# Designing an antibody Fv against a YcgL domain-containing protein

The target is a YcgL domain-containing protein from Oxalobacteraceae.

Target sequence: MKVDVYKRPDSDGLFSYLVVPHQKPMPQEVTNTDWQLHEQDVNFERDGRRHFTLQSEDAYRQIGEKGYAISHLSERAGDGAA

Starting Fv, numbered sequentially along each chain: VH: QVQLQESGPGLVKPSETLSLTCTVSGGSSSISRRNWGWIRQPPGKGLEWIGSIEGSGYTHYNPSLKSRVTISVDTSKNQFSLKMNSMTAADTAVYYCARILFVESLSTSEYNSLLFAYWGQGTLVTVSS VL: QSALTQPPSVSGAPGQRVAISCTGSSANFADGILVHWYQQLPRTAPKLLIYGNNKRPSGVPDRFSGSQSGTSASLVITGLQPEDEADYFCQSEDDSLNAEVFGTGTKVTVL

Co-folded model of the target and the binder:
Amino acid sequence: MKVDVYKRPDSDGLFSYLVVPHQKPMPQEVTNTDWQLHEQDVNFERDGRRHFTLQSEDAYRQIGEKGYAISHLSERAGDGAA
Amino acid sequence: QVQLQESGPGLVKPSETLSLTCTVSGGSSSISRRNWGWIRQPPGKGLEWIGSIEGSGYTHYNPSLKSRVTISVDTSKNQFSLKMNSMTAADTAVYYCARILFVESLSTSEYNSLLFAYWGQGTLVTVSS
Amino acid sequence: QSALTQPPSVSGAPGQRVAISCTGSSANFADGILVHWYQQLPRTAPKLLIYGNNKRPSGVPDRFSGSQSGTSASLVITGLQPEDEADYFCQSEDDSLNAEVFGTGTKVTVL
Repeated sequence: MKVDVYKRPDSDGLFSYLVVPHQKPMPQEVTNTDWQLHEQDVNFERDGRRHFTLQSEDAYRQIGEKGYAISHLSERAGDGAA
Repeated sequence: QVQLQESGPGLVKPSETLSLTCTVSGGSSSISRRNWGWIRQPPGKGLEWIGSIEGSGYTHYNPSLKSRVTISVDTSKNQFSLKMNSMTAADTAVYYCARILFVESLSTSEYNSLLFAYWGQGTLVTVSS
Repeated sequence: QSALTQPPSVSGAPGQRVAISCTGSSANFADGILVHWYQQLPRTAPKLLIYGNNKRPSGVPDRFSGSQSGTSASLVITGLQPEDEADYFCQSEDDSLNAEVFGTGTKVTVL
């Protein structure tokens, strides 16, 4: 399906992704205002792979249940990992 | 710095259930805000991924083990656990717990690979009658 | 495939260069899939050595380098030292199985 992806940084190099079906508004229950558009109108397939730190099967389950998918805090390897 | 410590029985009888616990301490050690995994190594052999648990509670298992594996968290004890049913001699191995990091691809891919960045010391589990 | 293929052993004298291959199928090297490398010293847990094909964590000497091309990845150790005697494992994914996959392991012997 086509989605818009938002990214929210957190402390200690943690971050989250919010995945919304394309052209749907930000969910009202998502009250944080620091979501930044990361990707727009991208293809998000249920291919068993991990996209934007979300397992695609889990993301599709969340979208079916509540209309969006959200990754809980993700820790990135990089300059801060070492 | 984060520390991981495996605990559980060193000996399990065939057909019984293995239960292992990983206690997380030090550093940024909140179990619910991180991603964790289990890996095993049969004596003198290579590494085999068992499964992972995400901060959301979502679990992802090695397909070859999925029917007999459960990974869970206990946030009150800052622990995550491995349960493996129907143990056989082929399951004799050193079992490691690990902290997972994500590595972003620099391509236009939205893909993130898993990195086992920090490992416990391992615990030997022997399956013998 | 349930594992990536590595040579069982390689050896070299101190100061020499050794290379360790990690070979798989197209499912292990699909676009966006990255390779990581771990060093396991005798009777110890694996330790992260190289991540994201070619990146070194802090504290890993620059004599270790990684690369990926086609359906193969390589770990190179230049200026081989006695303390480099260990087992080395690559890690990738299997896109068809949706699984994390380790290589078969390579023992490096320093002569």

Every structure here, and every verdict on whether a replacement strengthens, weakens or preserves binding, comes from computation rather than measurement.

## Heavy-chain R99→I and F102→R

Together, heavy-chain R99→I and F102→R in CDR-H3 are expected to hurt binding. In the starting design, our initial baseline, R99 forms a salt bridge with target E75. F102 rests against target R50, T53 and S74, while its backbone hydrogen bonds to the backbones of target E75 and A77.

The variant cannot be placed reliably on the target, so its contacts are unknown. Losing a charge pair and putting an arginine near target R50 are both plausible costs. The baseline stays.

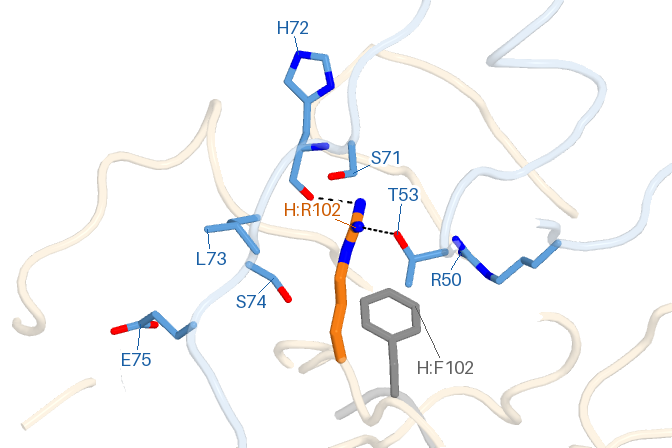
Heavy-chain F102→R near target R50, T53, S74 and E75, with the old side chain in gray, the new one in orange and target residues in blue. In every panel, a dashed line is a polar contact in that particular model; a bond that most other predictions lack is treated as absent in the text.

## Heavy-chain R34→F and Y111→H

Pairing heavy-chain R34→F in CDR-H1 with Y111→H in CDR-H3 is computed to be neutral. R34 lies against target L14 and forms a salt bridge with target E75, whereas phenylalanine only grazes target L14 and H72. Histidine at 111 leans on target R49, as tyrosine does.

The binder also shifts, and heavy-chain F102 loses its backbone bonds to target E75 and A77. The contacts do not explain why these losses cost so little. Neither replacement is kept.

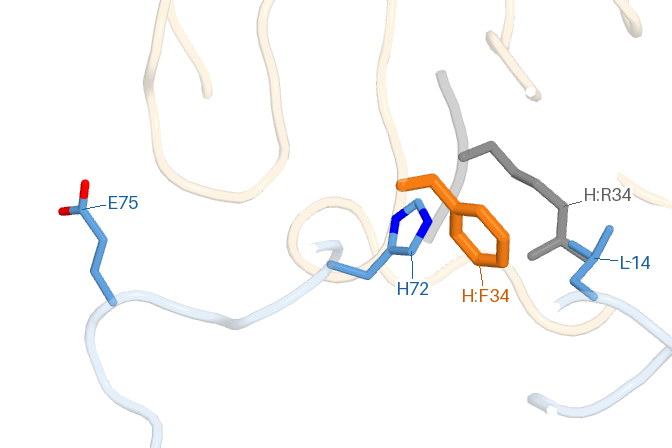
Heavy-chain R34→F with target L14, H72 and E75.

## Heavy-chain R33→K

Heavy-chain R33→K in CDR-H1 is expected to make little difference. Arginine pairs with target D10 and sits against target L73. Lysine keeps the positive charge but loses the salt bridge and only brushes L73, which suggests that this bridge is not essential. The baseline keeps R33.

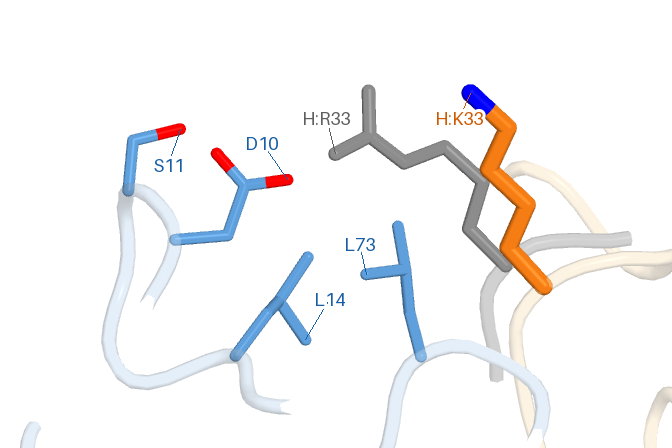
Heavy-chain R33→K with target D10, S11, L14 and L73.

## Heavy-chain L101→Y

In CDR-H3, heavy-chain L101→Y is computed to be neutral. Leucine lies against target E75 and A77. Tyrosine keeps those contacts, reaches target R76 and adds a hydrogen bond to E75. There seems to be room for a ring, but a new hydrogen bond may do little more than repay the cost of taking polar groups out of water. Leucine stays.

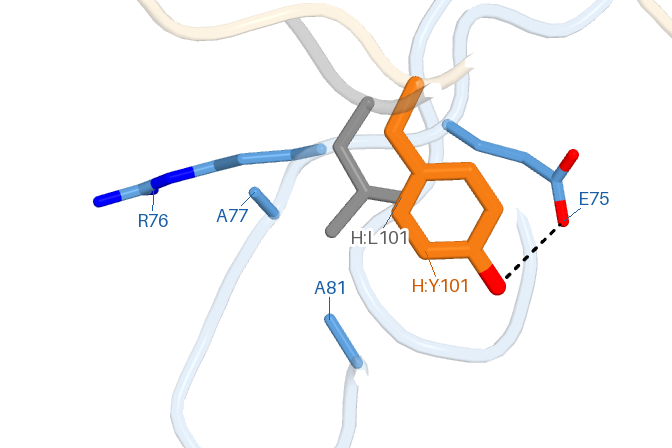
Heavy-chain L101→Y with target E75, R76, A77 and A81.

## Heavy-chain R34→H and light-chain S58→T

Combining heavy-chain R34→H with light-chain S58→T is expected to leave binding about the same. Histidine preserves the contact with target L14 but gives up the salt bridge to target E75, so that bridge again looks dispensable. At light-chain 58 in CDR-L2, neither serine nor threonine touches the target consistently. The baseline is unchanged.

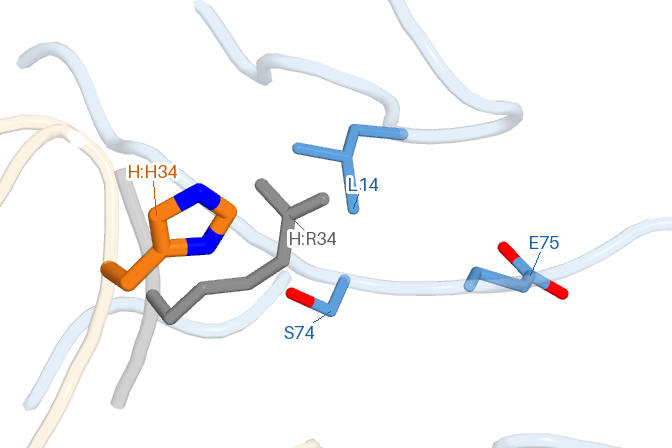
Heavy-chain R34→H with target L14, S74 and E75.

## Heavy-chain R34→F and E110→F

Heavy-chain R34→F, now paired with E110→F in CDR-H3, is computed to be neutral. F34 rests against target E75, replacing arginine's salt bridge there and its contact with target L14. E110 only skims target R50 and H51, while F110 settles against H51.

The binder moves, bringing heavy-chain Y58 against target E57 and breaking the backbone bond between heavy-chain F102 and target A77. Gains and losses may cancel, and the variant is set aside.

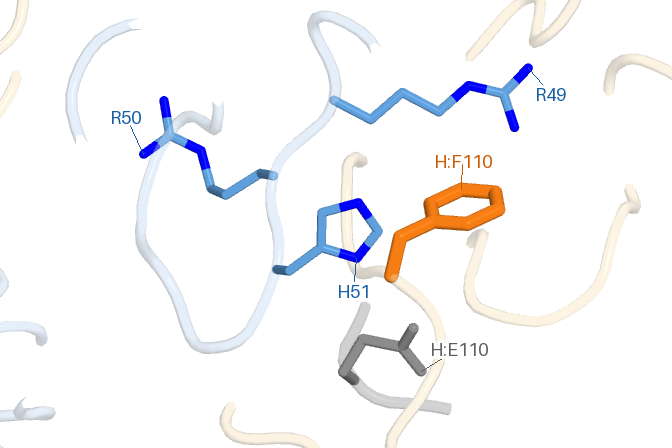
Heavy-chain E110→F near target R49, R50 and H51, with the old binder laid onto the new pose.

## Heavy-chain N112→T and light-chain G32→R

Heavy-chain N112→T in CDR-H3 and light-chain G32→R in CDR-L1 are together expected to help a great deal. N112 lies against target R50 and hydrogen bonds to the backbone of target F52. Threonine fits against both R50 and T53 of the target, bonds to the T53 backbone and makes a backbone-to-backbone bond with R50. Light-chain G32 has no lasting contact, and arginine there only brushes target R49.

Elsewhere, heavy-chain S32 and R34 gain backbone hydrogen bonds to target H72, and heavy-chain R33 bonds to target S11. Heavy-chain E104 loses its salt bridge to target K7.

Threonine's branched side chain restricts the backbone and may hold the loop in a shape that suits the target. The contacts make it the likelier contributor, but neither replacement is tested alone. Both enter the new baseline.

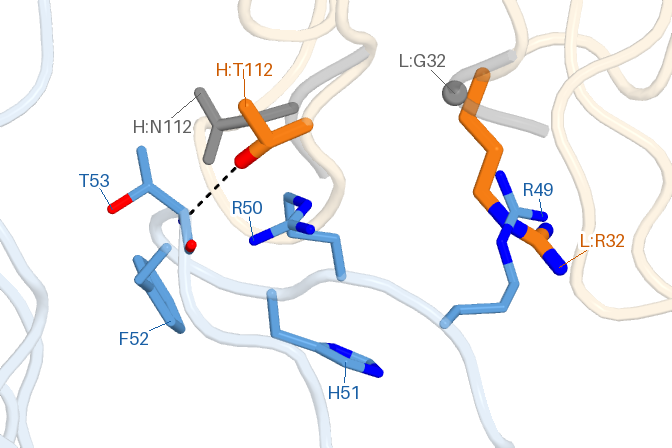
Heavy-chain N112→T and light-chain G32→R with target R49 through T53.

## Heavy-chain E110→G

Heavy-chain E110→G is computed to be favorable. In the current baseline, E110 rests on target F52 and uses its backbone to hydrogen bond with target H51 and the F52 backbone. Glycine keeps only the backbone bond to F52.

The contacts do not explain the gain, though they suggest that the glutamate side chain is unnecessary here. G110 is carried forward.

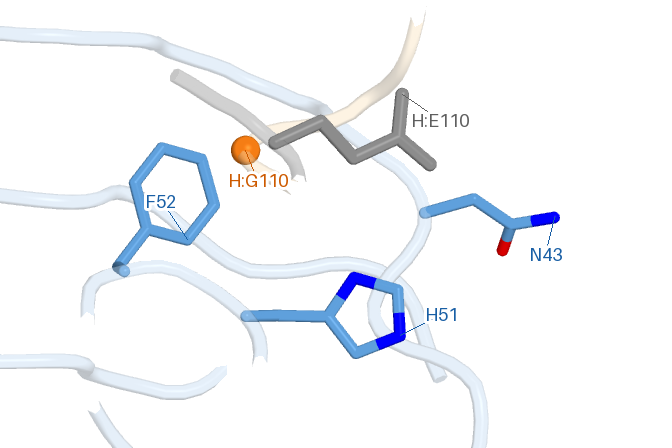
Heavy-chain E110→G with target N43, H51 and F52.

## Heavy-chain R99→S

On its own, heavy-chain R99→S is expected to hurt. The salt bridge to target E75 disappears, and the short serine finds no stable partner. Heavy-chain R33 also loses its contacts with target S11 and L14, and heavy-chain R34 its backbone bond to target H72. A hydrogen bond appears between heavy-chain S56 and target D58, apparently too little to compensate.

Both variants that remove R99 fare worse, suggesting that its long, positive side chain helps anchor the interface. R99 stays.

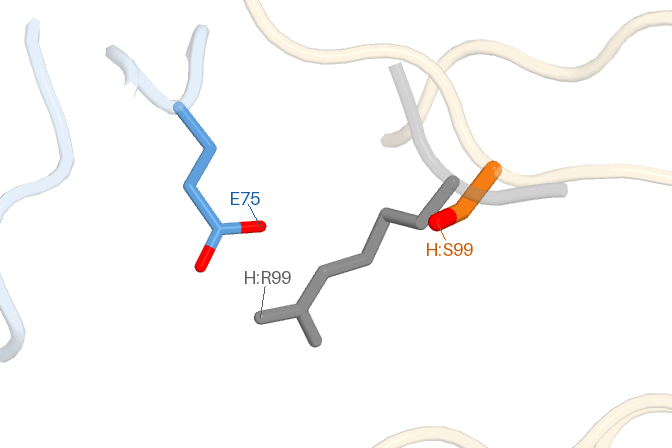
Heavy-chain R99→S with target E75.

## Light-chain I33→D

Light-chain I33→D in CDR-L1 is computed to be neutral. Isoleucine makes only glancing contact with target R49 in this baseline, while aspartate forms a salt bridge with it. Heavy-chain L114 also comes to rest on target R50. The charges match, but light-chain D95 already pairs with R49 in the starting design, so another acid may add little. The baseline holds.

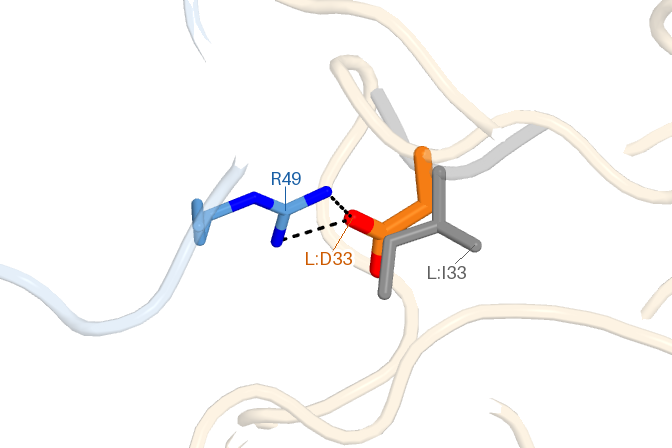
Light-chain I33→D with target R49.

## Heavy-chain S28→D and V103→R

The combination of heavy-chain S28→D in CDR-H1 and V103→R in CDR-H3 is computed to be strongly unfavorable. S28 just reaches target D12, so aspartate there brings negative charges close together. V103 lightly touches target A77, and arginine hydrogen bonds to that residue's backbone.

Meanwhile, heavy-chain S32, R34 and G55 all lose their backbone bonds to target H72. Repulsion from target D12 may unsettle this region, although the bulky arginine could also be responsible. Both replacements are dropped.

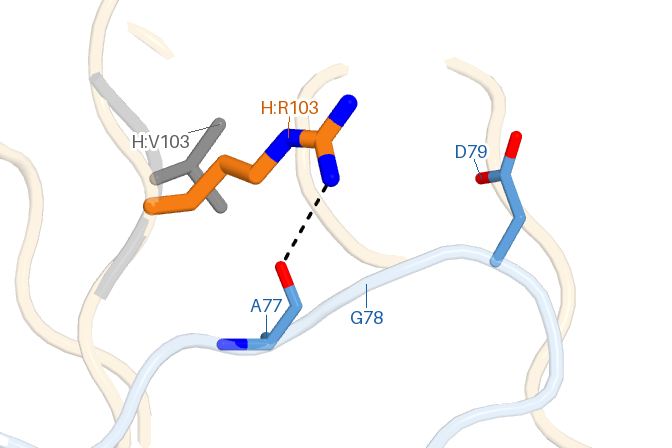
Heavy-chain V103→R with target A77, G78 and D79.

## Heavy-chain Y111→Q

Little change is expected from heavy-chain Y111→Q. Tyrosine lies against target R49, whereas glutamine only skims target R49, R50 and H51. Light-chain E93 gains a hydrogen bond to the backbone of target R50, which may offset the looser fit. Tyrosine remains in the baseline.

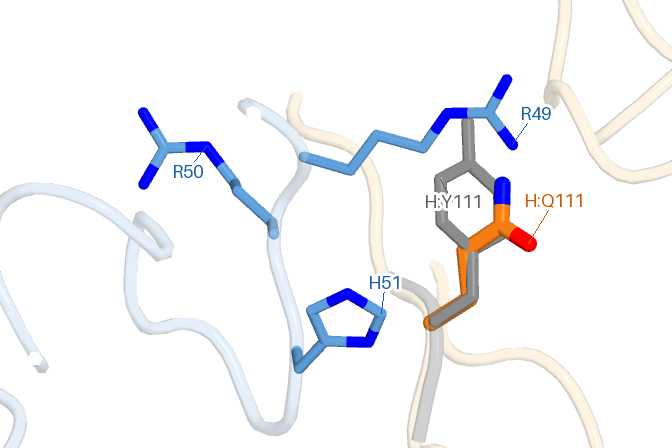
Heavy-chain Y111→Q with target R49, R50 and H51.

## Heavy-chain H60→E and L101→I

Heavy-chain H60→E in CDR-H2, together with L101→I in CDR-H3, is computed to be neutral. Histidine scarcely reaches target Q55. Glutamate rests against it, hydrogen bonds to it and forms a salt bridge with target R50. Isoleucine at 101 keeps leucine's contacts with target E75 and A77 but loses the one leucine now makes with target R76.

Heavy-chain S56 and E104 gain contacts with target H72 and T53, respectively. However, heavy-chain F102 loses its contact with target S74 and its backbone bonds to target E75 and A77. Gains in one place may be spent in another, and neither replacement is kept.

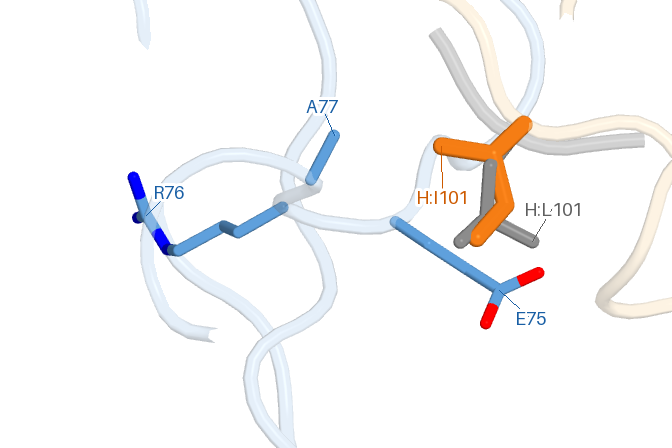
Heavy-chain L101→I with target E75, R76 and A77.

## Heavy-chain H60→D and L115→A

Heavy-chain H60→D with heavy-chain L115→A is expected to help. Aspartate turns histidine's faint contact with target Q55 into a hydrogen bond. In CDR-H3, L115 only grazes target A77, and alanine makes no consistent contact.

Heavy-chain S56 now rests on target H72, heavy-chain L114 meets target R50, and light-chain E93 forms a salt bridge with target R49. The new bond at 60, the smaller side chain at 115, or both may let the loops seat better. The pair joins the baseline.

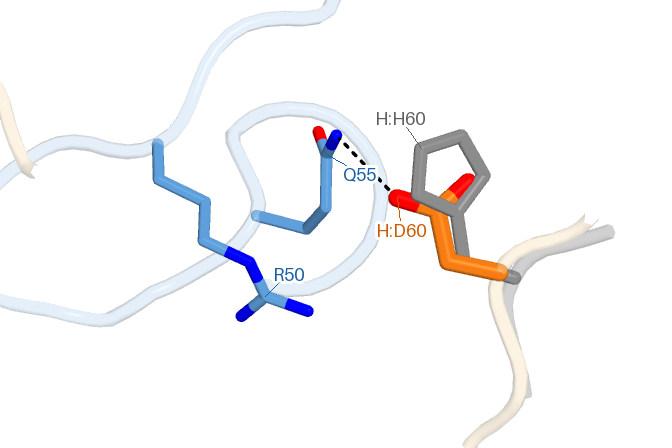
Heavy-chain H60→D with target R50 and Q55.

## Heavy-chain S109→I and G110→N

The neighboring CDR-H3 replacements, heavy-chain S109→I and G110→N, are computed to be neutral. Position 109 bonds to target H51 through its backbone with either side chain. Asparagine at 110 keeps glycine's backbone bond to target F52, adds further hydrogen bonding to that backbone and rests against the residue.

This stretch seems to work mainly through its backbone, and glycine's flexibility does not look essential. The baseline keeps S109 and G110.

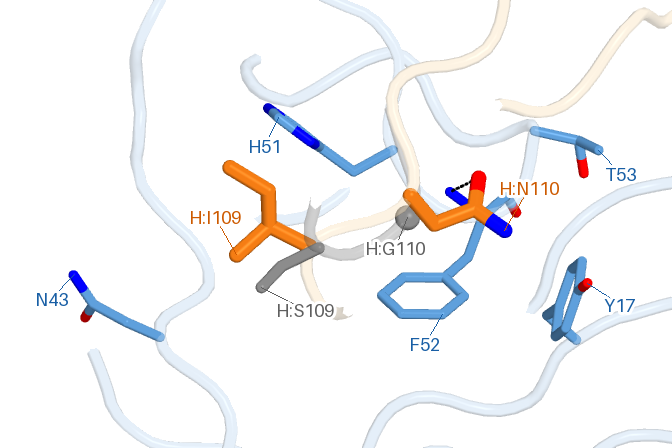
Heavy-chain S109→I and G110→N with target Y17, N43, H51, F52 and T53.

## Heavy-chain Y111→I

Heavy-chain Y111→I is expected neither to help nor to hurt. In this baseline, tyrosine hydrogen bonds to target D47 and lies against target R49 and H51. Isoleucine only brushes target R49, R50 and H51. The salt bridges from heavy-chain E54 to target R50 and from light-chain E93 to target R49 also vanish. The contacts leave this tolerance unexplained, and Y111 stays.

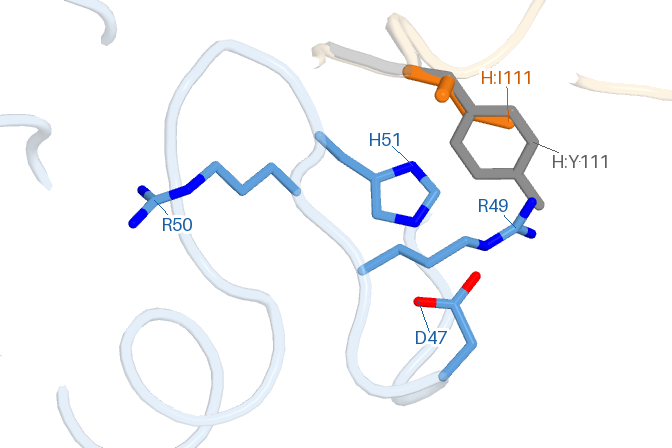
Heavy-chain Y111→I with target D47, R49, R50 and H51.

## The final design

The best design carries heavy-chain H60→D, E110→G, N112→T and L115→A, plus light-chain G32→R. Together they are computed to be strongly favorable relative to the start, and the interface is predicted with confidence.

Final sequence: VH: QVQLQESGPGLVKPSETLSLTCTVSGGSSSISRRNWGWIRQPPGKGLEWIGSIEGSGYTDYNPSLKSRVTISVDTSKNQFSLKMNSMTAADTAVYYCARILFVESLSTSGYTSLAFAYWGQGTLVTVSS VL: QSALTQPPSVSGAPGQRVAISCTGSSANFADRILVHWYQQLPRTAPKLLIYGNNKRPSGVPDRFSGSQSGTSASLVITGLQPEDEADYFCQSEDDSLNAEVFGTGTKVTVL

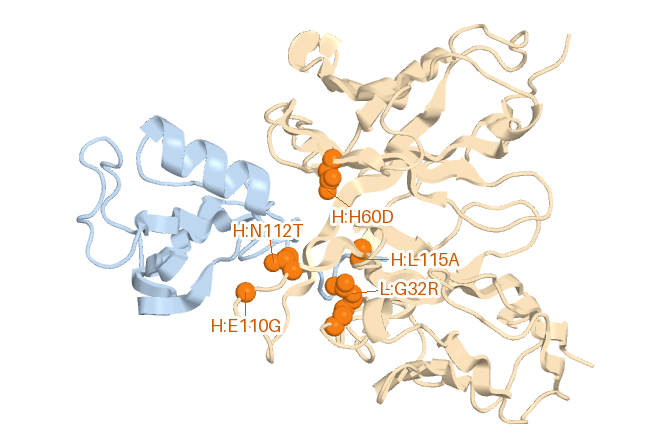
The final complex, with the target in pale blue, the binder in pale orange and side chains that differ from the start as orange spheres.

## What this target wants from a binder

The predictions favor a CDR-H3 that pairs its backbone with two stretches of the target. Along target R50 to T53, heavy-chain 109, 110 and 112 make these bonds. Threonine at 112 is part of the largest predicted gain, shared with light-chain R32. At heavy-chain 110, glycine is favored over glutamate, and asparagine does about as well as glycine when paired with I109.

Along target E75 to A77, heavy-chain F102 supplies the backbone bonds, and heavy-chain R99 pairs with E75. Arginine at 99 is the best-supported side chain to preserve. Phenylalanine at 102 is a sensible one to keep, though it is never changed alone.

Around this core, the predictions favor backbone bonds from heavy-chain 32, 34 and 55 to target H72. They also favor heavy-chain D60 facing target Q55, in combination with heavy-chain A115. Light-chain E93 and D95 complement the charge of target R49. Heavy-chain 33, 34, 101 and 111 tolerate the replacements tried, without predicted benefit.

The predictions argue against removing heavy-chain R99, and against combining an acid at heavy-chain 28, beside target D12, with arginine at heavy-chain 103. An extra salt bridge or hydrogen bond often leaves predicted binding unchanged, so any new contact should be weighed against what happens across the rest of the interface.